# Mutations in a minibinder against a SHOCT domain-containing protein

The binder covered a largely hydrophobic helical patch on a SHOCT domain-containing protein from Sphingomonadaceae, together with a second helical segment and neighbouring strand and loop residues. All structures and binding effects described here were predicted by computation, not measured.

Target sequence: MIAAMGELKMQAPEGELKGSGVTVWVEGDAILIKYSVMYYGFLGTKRVPVENIKAITWNEPGVWIAGWLELSILGEKAPNPNASPNVQNQNRLKFGDADRDRFAALKDWIESKMVRPEAVAGSSVADEIEKLANLRDRGILSEAEFATQKARLLA

Starting binder, 87 residues: SRFERLKKRLPFLSDEEIENIIDFFFIELGAPEESFLYLYEKAMKAKSAEEAEAILRELYKDDYDPGDPIEEKIIRYYKFIYRKKNQ

Computed backbone of the complex, before any changes:
């Protein structure tokens, strides 16, 4: 029961998340990042559809170390090497320990969207063989047809 | 160089004061030079250091929680620059 409804187990965080020089919120299936002029110059607000995020990484905040959530975004140009460190690292969203739980909720929400769309759309070789076996068991494929298709998937 | 560019724009500051600005804004904060100069130009149009502070706090009102140590340090730097320029 619960596993079949896994898509509803993670909710987007509500409201604005305040990081170091950034304000972050969710609209639909996209992340909005508003960049402080002092930290980032005139980047303005960046919209990142979750479908464009190919990976995220996490660093836990501590007493002396800022936490951060870094987005690896598909199709983004390499940063200008002459830009400031903040502009070059604009996809690393830094935050303090007080904001940890809210940014962790954002991380969990992003991960649920990344796994769910990609996992459902994508198939492993094992998943494909299982589908073929079901067709064979139901009489739709012969044993010979199954073996042929299985061999092609395993080549 | 950055030092030379800043010295040209801020000739009323000592070399040590320019180095302190570089260390804080560009190394520690990692801010772009254009951000520093934009806010510098806004702050220096004020009629007093207190007005410069009010202008900067309005520009930052959505960026930091009240009393944020980083915002406070930024404000102290611009007020210092304002006072040096207008001595």
């Amino acid at each position: 029961m619960i596993a079949a409804m896994g898509e509803l187990k993670m909710q987007a965080p509500e409201g604005e998340l305040k990081g170091s020089g950034v304000t972050v919120w969710v609209e639909g299936d996209a992340i909005l990042i508003k960049y402080s002029v002092m930290y980032y110059g005139f980047l303005g607000t960046k919209r990142v559809p979750v479908e464009n995020i190919k990976a995220i990484t996490w660093n836990e905040p501590g007493v002396w170390i800022a936490g951060w959530l870094e987005l690896s975004i598909l199709g983004e140009k390499a940063p200008n090497p002459n830009a400031s460190p903040n502009v070059q690292n604009q996809n690393r969203l830094k935050f303090g320990d007080a904001d940890r739980d809210r940014f962790a909720a954002l991380k969990d929400w992003i991960e649920s969207k990344m796994v769910r769309p990609e996992a459902v759309a994508g198939s492993s070789v094992a998943d494909e063989i299982e589908k073929l076996a079901n067709l064979r068991d139901r009489g739709i494929l012969s044993e010979a047809e199954f073996a042929t298709q299985k061999a092609r998937l395993l080549a | 160089s950055r030092f030379e560019r800043l010295k040209k724009r801020l000739p009323f500051l000592s070399d040590e004061e320019i180095e302190n600005i570089i260390d804080f804004f560009f190394i520690e904060l990692g801010a772009p030079e254009e951000s520093f100069l934009y806010l510098y130009e806004k702050a220096m149009k004020a009629k007093s250091a207190e007005e410069a502070e009010a202008i900067l706090r309005e520009l930052y009102k959505d960026d930091y929680d009240p009393g944020d140590p980083i915002e406070e340090k930024i404000i102290r730097y611009y007020k210092f620059i304002y006072r040096k320029k207008n001595q």

In the starting model, binder residues Phe25, Ala31, Leu39, Tyr60 and Tyr78 surrounded target Met38. Below, target residues are labelled as such, and all others belong to the binder. Each candidate was made from the baseline, the best design up to that point.

## 1. Gly30 to Leu

Gly30 to Leu left the predicted hold on the target looser than the baseline's. The glycine backbone had hydrogen-bonded to target Ser84 and Asn86. The candidate could not be placed reliably, but this loop may need a conformation that glycine adopts most easily.

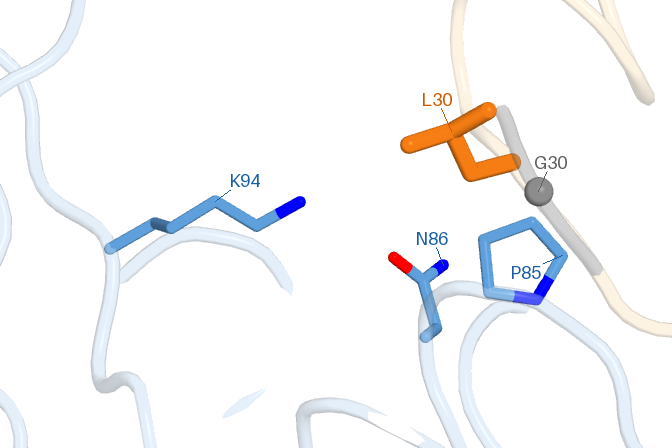
Gly30 to Leu near target Pro85, Asn86 and Lys94, with the old residue gray, the new one orange and target residues blue. In every panel, a dashed line is a polar contact in that particular model; the text goes by what most predictions agree on, which may be fewer bonds.

## 2. Ala31 to Phe and Tyr78 to Phe

For the candidate combining Ala31 to Phe and Tyr78 to Phe, computed affinity declined. Both original residues had rested against target Met38. Crowding at position 31 was possible, but no dependable complex emerged, and neither mutation could be blamed individually.

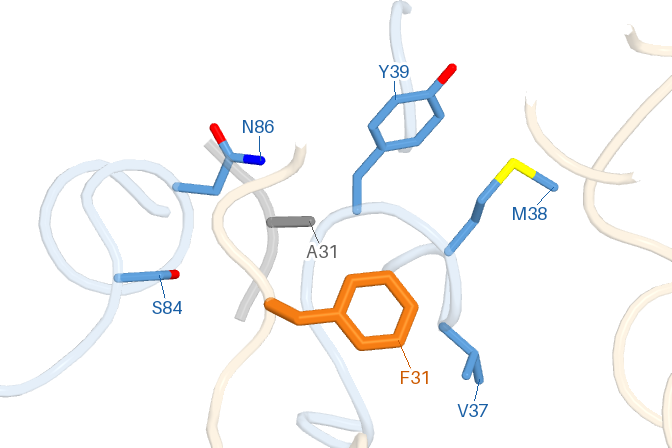
Ala31 to Phe near target Val37, Met38, Tyr39, Ser84 and Asn86.

## 3. Glu34 to His

With Glu34 changed to His, the binder was expected to bind worse. The glutamate, in helix 3, had lain against target Phe42. The position of the histidine was uncertain, leaving the loss unexplained.

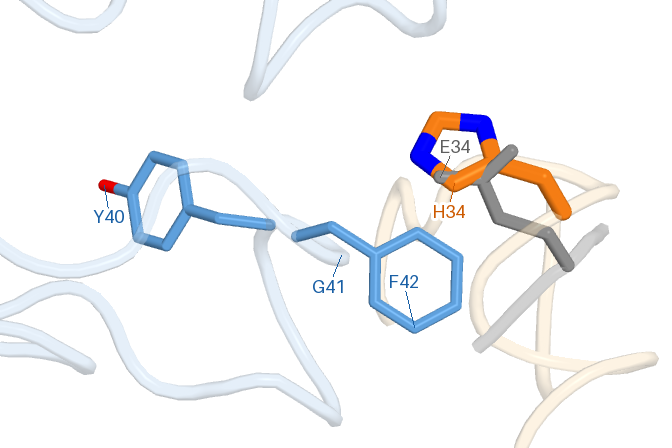
Glu34 to His near target Tyr40, Gly41 and Phe42.

## 4. Phe36 to Tyr

The model suggested that Phe36 to Tyr raised affinity, and the mutation was carried forward. Phenylalanine had only grazed target Met38, and tyrosine made no consistent contact, so the benefit was probably indirect. Elsewhere, Ala31 gained packing against target Tyr39, while Asp62 lost its salt bridge to target Lys34.

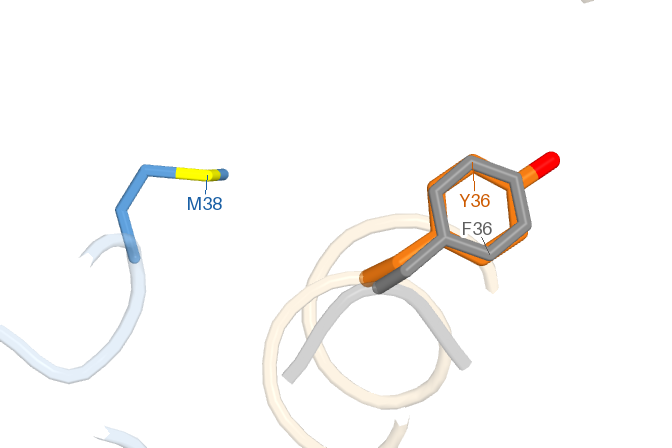
Phe36 to Tyr with target Met38.

## 5. Tyr64 to Phe

Tyr64 to Phe rendered the binder far less potent in predicted binding. This loop tyrosine had leaned on target Tyr39. The mutation removed only a hydroxyl, yet no reliable bound arrangement remained to explain the drop.

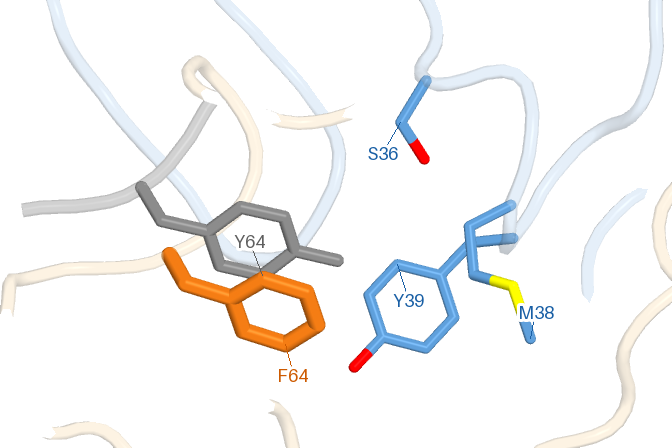
Tyr64 to Phe near target Ser36, Met38 and Tyr39.

## 6. Gly30 to Pro

The Gly30 to Pro candidate was predicted to bind far less strongly. Its placement was unresolved. Proline restricts the backbone and lacks an amide hydrogen, so it may have been incompatible with the hydrogen bonds that glycine made to target Ser84 and Asn86.

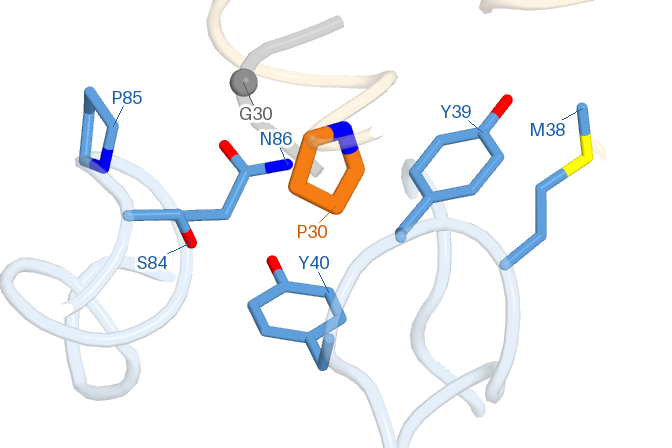
Gly30 to Pro near target Met38, Tyr39, Ser84 and Asn86.

## 7. Glu34 to Gln

Glu34 to Gln loosened the modelled grip on the target. Whether contact with target Phe42 survived was unclear. Because glutamine is similar in size to glutamate but neutral, this result and the histidine result suggested a role for the negative charge.

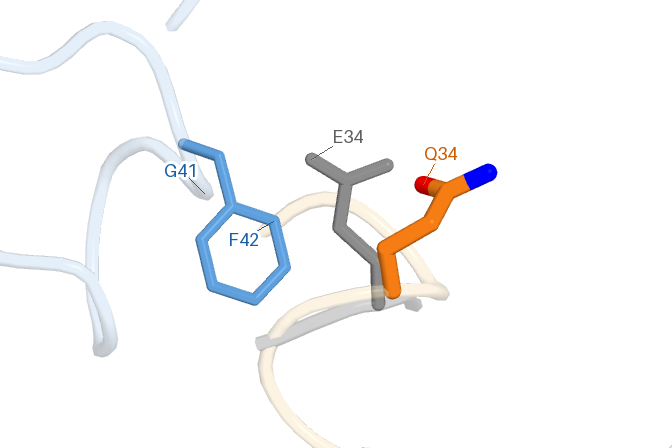
Glu34 to Gln near target Gly41 and Phe42.

## 8. Phe25 to Ile

For the Phe25 to Ile candidate, predicted affinity fell sharply. The ring had reached from helix 2 to target Met38. No trustworthy complex resulted, but the shorter, branched isoleucine probably could not replace an aromatic face against methionine.

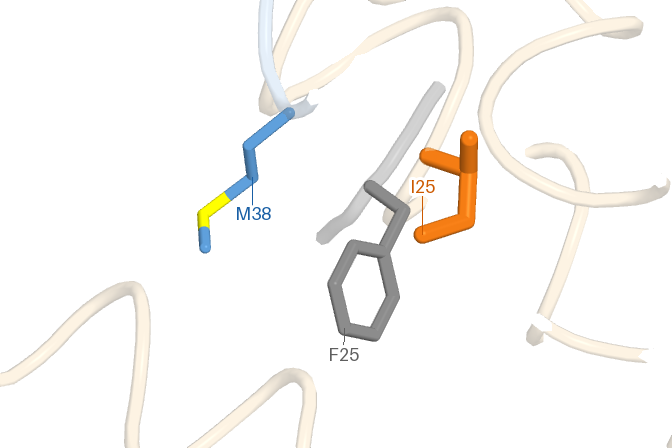
Phe25 to Ile with target Met38.

## 9. Pro32 to Met

With Pro32 changed to Met, binding was expected to be much worse. Proline had nestled against target Tyr40 and Ser84, whereas the methionine's contacts could not be established. The mutation may have cost both a compact fit and loop rigidity.

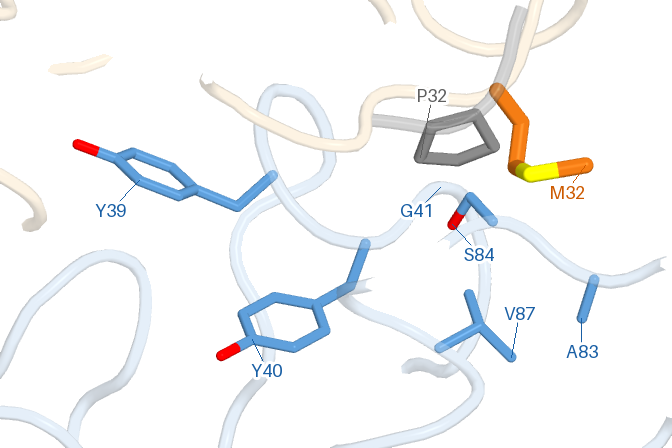
Pro32 to Met, laid onto the baseline's pose, near target Tyr39, Tyr40 and Ser84.

## 10. Tyr78 to Thr

The model indicated that Tyr78 to Thr lowered affinity. Tyrosine had only brushed target Met38 in this baseline, and the candidate's binding geometry was uncertain. A small, beta-branched residue may have supported helix 5 less well.

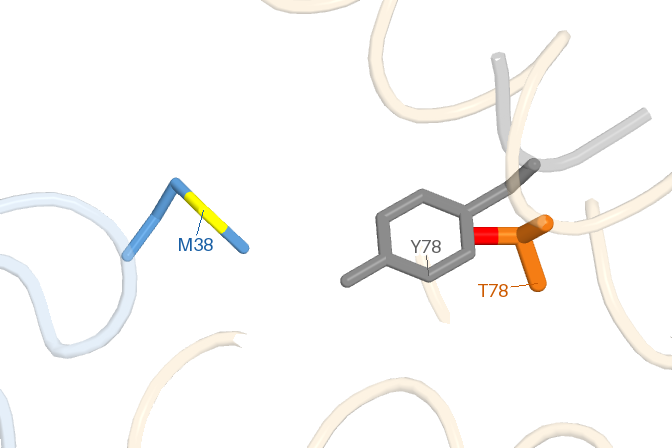
Tyr78 to Thr with target Met38.

## 11. Tyr64 to Phe and Pro69 to Glu

Tyr64 to Phe with Pro69 to Glu reduced computed binding potency. Tyr64 had contacted target Tyr39, while Pro69, in helix 5, had no regular target partner. The loss was milder than with Tyr64 to Phe alone, but no credible complex showed why.

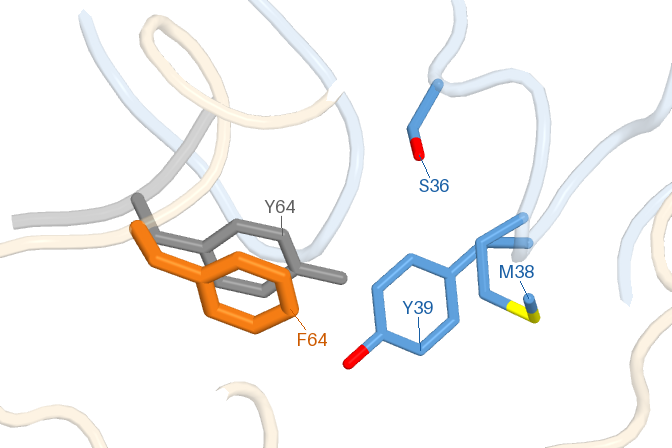
Tyr64 to Phe in the double mutant, near target Ser36, Met38 and Tyr39.

## 12. Leu39 to Phe and Tyr60 to Met

The candidate carrying Leu39 to Phe and Tyr60 to Met was predicted to bind more strongly, and became the baseline. Leu39 had touched target Met38, whereas Phe39 reached both target Val37 and Met38. Tyr60 had met target Val37, but Met60 made no lasting contact. The new ring may have covered this hydrophobic patch better, although neither mutation was tested alone.

Ala31 shifted from target Tyr39 to Met38, and Asp62 regained its salt bridge to target Lys34. Gly30 lost its backbone-to-backbone hydrogen bond with target Asn86, and Asp63 its hydrogen bond to target Ser36.

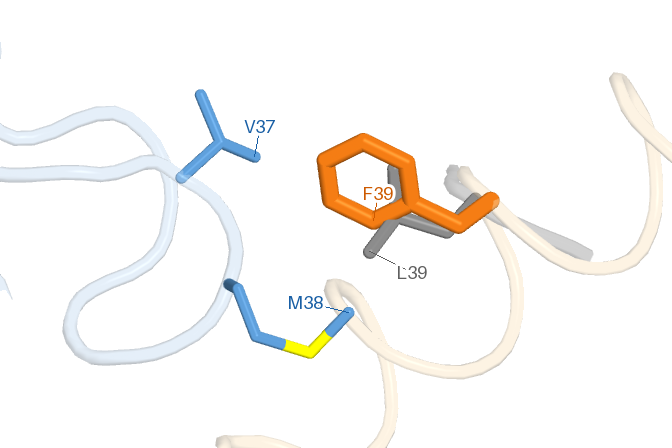
Leu39 to Phe near target Val37 and Met38.

## 13. Ala31 to Val

Ala31 to Val left the predicted hold about as it was, and was not retained. Like alanine, valine sat against target Met38. Asp63 and Tyr64 gained hydrogen bonds to target Ser36 and Tyr39, respectively, perhaps offsetting the loss of contact between Phe25 and target Met38.

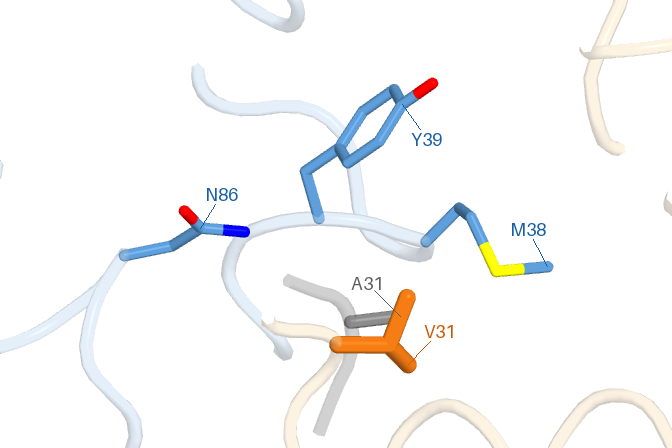
Ala31 to Val near target Met38, Tyr39 and Asn86.

## 14. Tyr64 to Phe

For Tyr64 to Phe on the current baseline, computed affinity improved, and the mutation was kept. Tyrosine now only skimmed target Tyr39, whereas phenylalanine packed against it, and Asp63 recovered its hydrogen bond to target Ser36. The same mutation had been strongly unfavorable before Phe39 and Met60 were introduced, suggesting that this pair altered how the loop could settle.

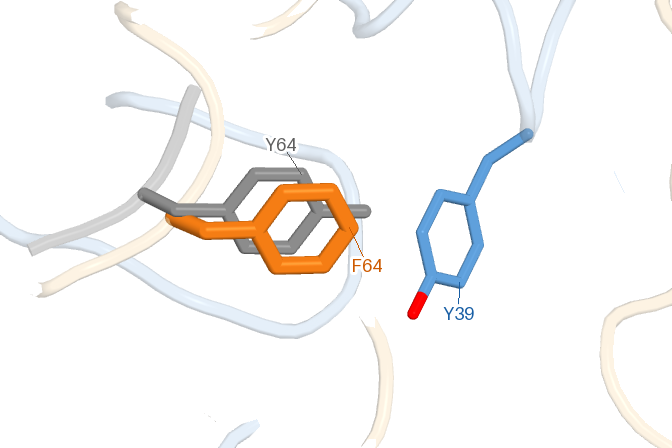
Tyr64 to Phe with target Tyr39.

## 15. Phe39 to Met and Asp63 to Met

With Phe39 to Met and Asp63 to Met in place, the binder was expected to bind much worse. The pair removed the ring covering target Val37 and Met38 and the carboxylate beside target Ser36. No convincing complex was obtained, and either loss could have been responsible.

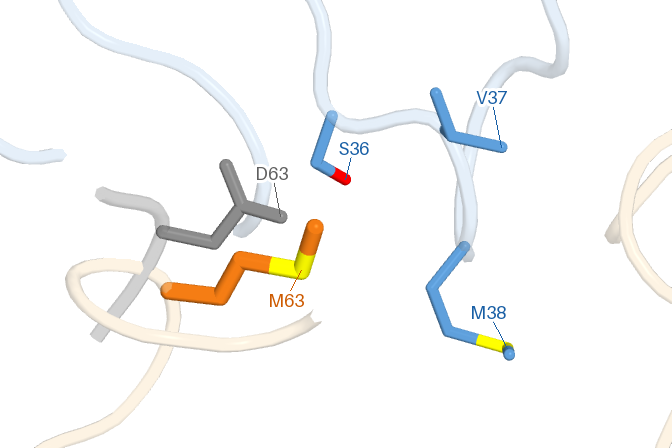
Asp63 to Met near target Ser36, Val37 and Met38.

## 16. Ser35 to Gln

The model suggested that Ser35 to Gln left affinity far lower. Serine had hydrogen-bonded to the backbone of target Val37 and Gly41 and touched target Met38. Glutamine instead lay against target Gly41 and Phe42, probably too long to reproduce those close bonds. Asp63 gained a hydrogen bond to the target Val37 backbone, but Leu29 and Phe64 lost contact with target Met38 and Tyr39, respectively.

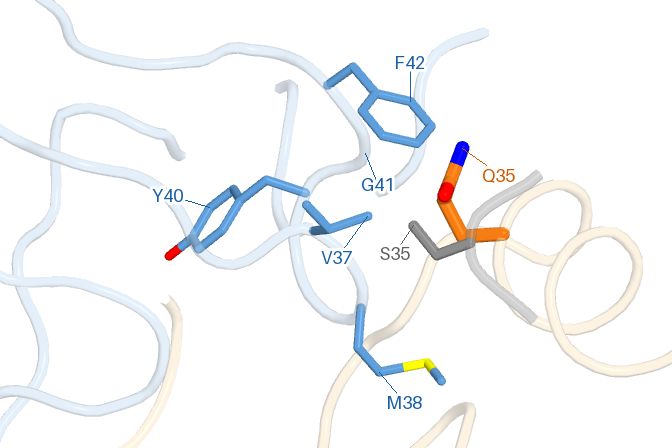
Ser35 to Gln near target Val37, Met38, Gly41 and Phe42.

## 17. Asp63 to Tyr

Asp63 to Tyr greatly reduced predicted binding potency. Aspartate had touched and hydrogen-bonded to target Ser36. Tyrosine spread across target Lys34, Tyr35 and Ser36 without that bond, while Tyr38 gained contact with target Val37. Broader packing apparently could not replace a small, charged hydrogen-bond acceptor.

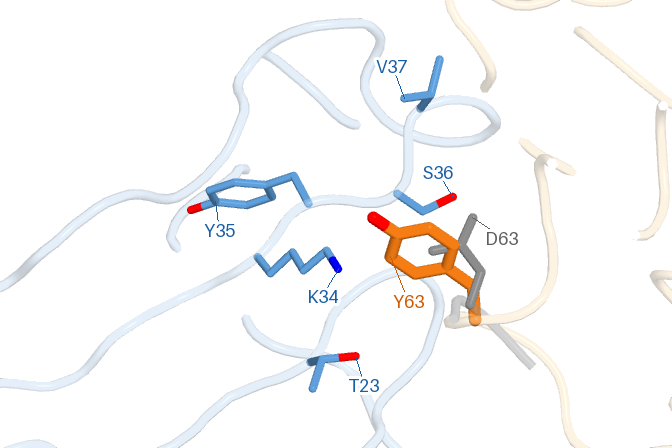
Asp63 to Tyr near target Thr23, Lys34, Tyr35 and Ser36.

## 18. Ala31 to Leu

The Ala31 to Leu candidate was predicted to bind far less strongly. Alanine had made only glancing contacts, whereas leucine pressed against target Met38 and Tyr39. Ser35, Tyr38 and Met60 also gained contacts, but Phe25 lost target Met38, and Leu29 lost both target Met38 and Tyr39. The larger side chain probably displaced helix 2 from the patch.

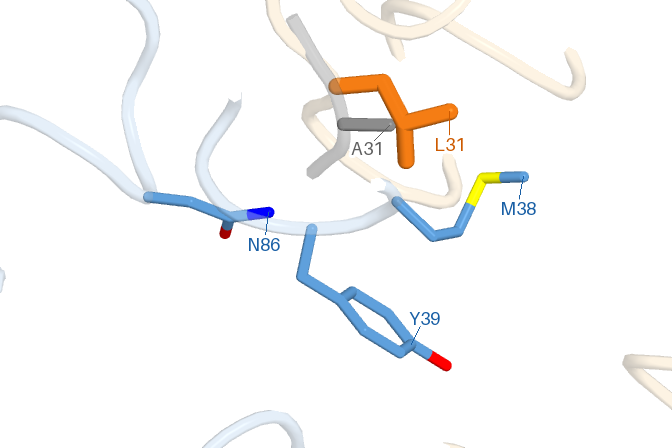
Ala31 to Leu near target Met38, Tyr39 and Asn86.

## Final design and target preferences

Candidate 14 was the best overall, with far better predicted binding than the start. It carried Phe36 to Tyr, Leu39 to Phe, Tyr60 to Met and Tyr64 to Phe.

Final sequence: SRFERLKKRLPFLSDEEIENIIDFFFIELGAPEESYLYFYEKAMKAKSAEEAEAILRELMKDDFDPGDPIEEKIIRYYKFIYRKKNQ

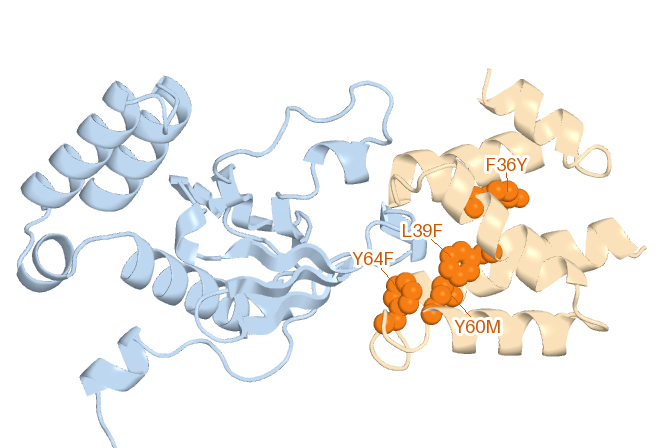
The final complex, with the target pale blue, the binder pale orange and side chains that differ from the start as orange spheres.

The predictions favored a hydrophobic enclosure around target Met38, formed in the confidently modelled final complex by Phe25, Leu29, Phe39 and Ile74. Phe39 was favored jointly with Met60, and Phe64, against target Tyr39, helped only alongside that pair. Tyr36 and Tyr78 were preferred despite little direct contact.

Around this core, the predictions favored short polar side chains: Ser35 for the backbone of target Val37 and Gly41, and Asp63 for target Ser36, with Asp62 pairing with target Lys34. The loop facing target Ser84 and Asn86 did best with Gly30, a small residue at 31 (Ala or Val) and Pro32. The predictions disfavored bulky side chains at 31, 35 and 63, loss of the ring at 25, and replacement of acidic Glu34, and extra contacts did not compensate when existing hydrogen bonds or packing were displaced.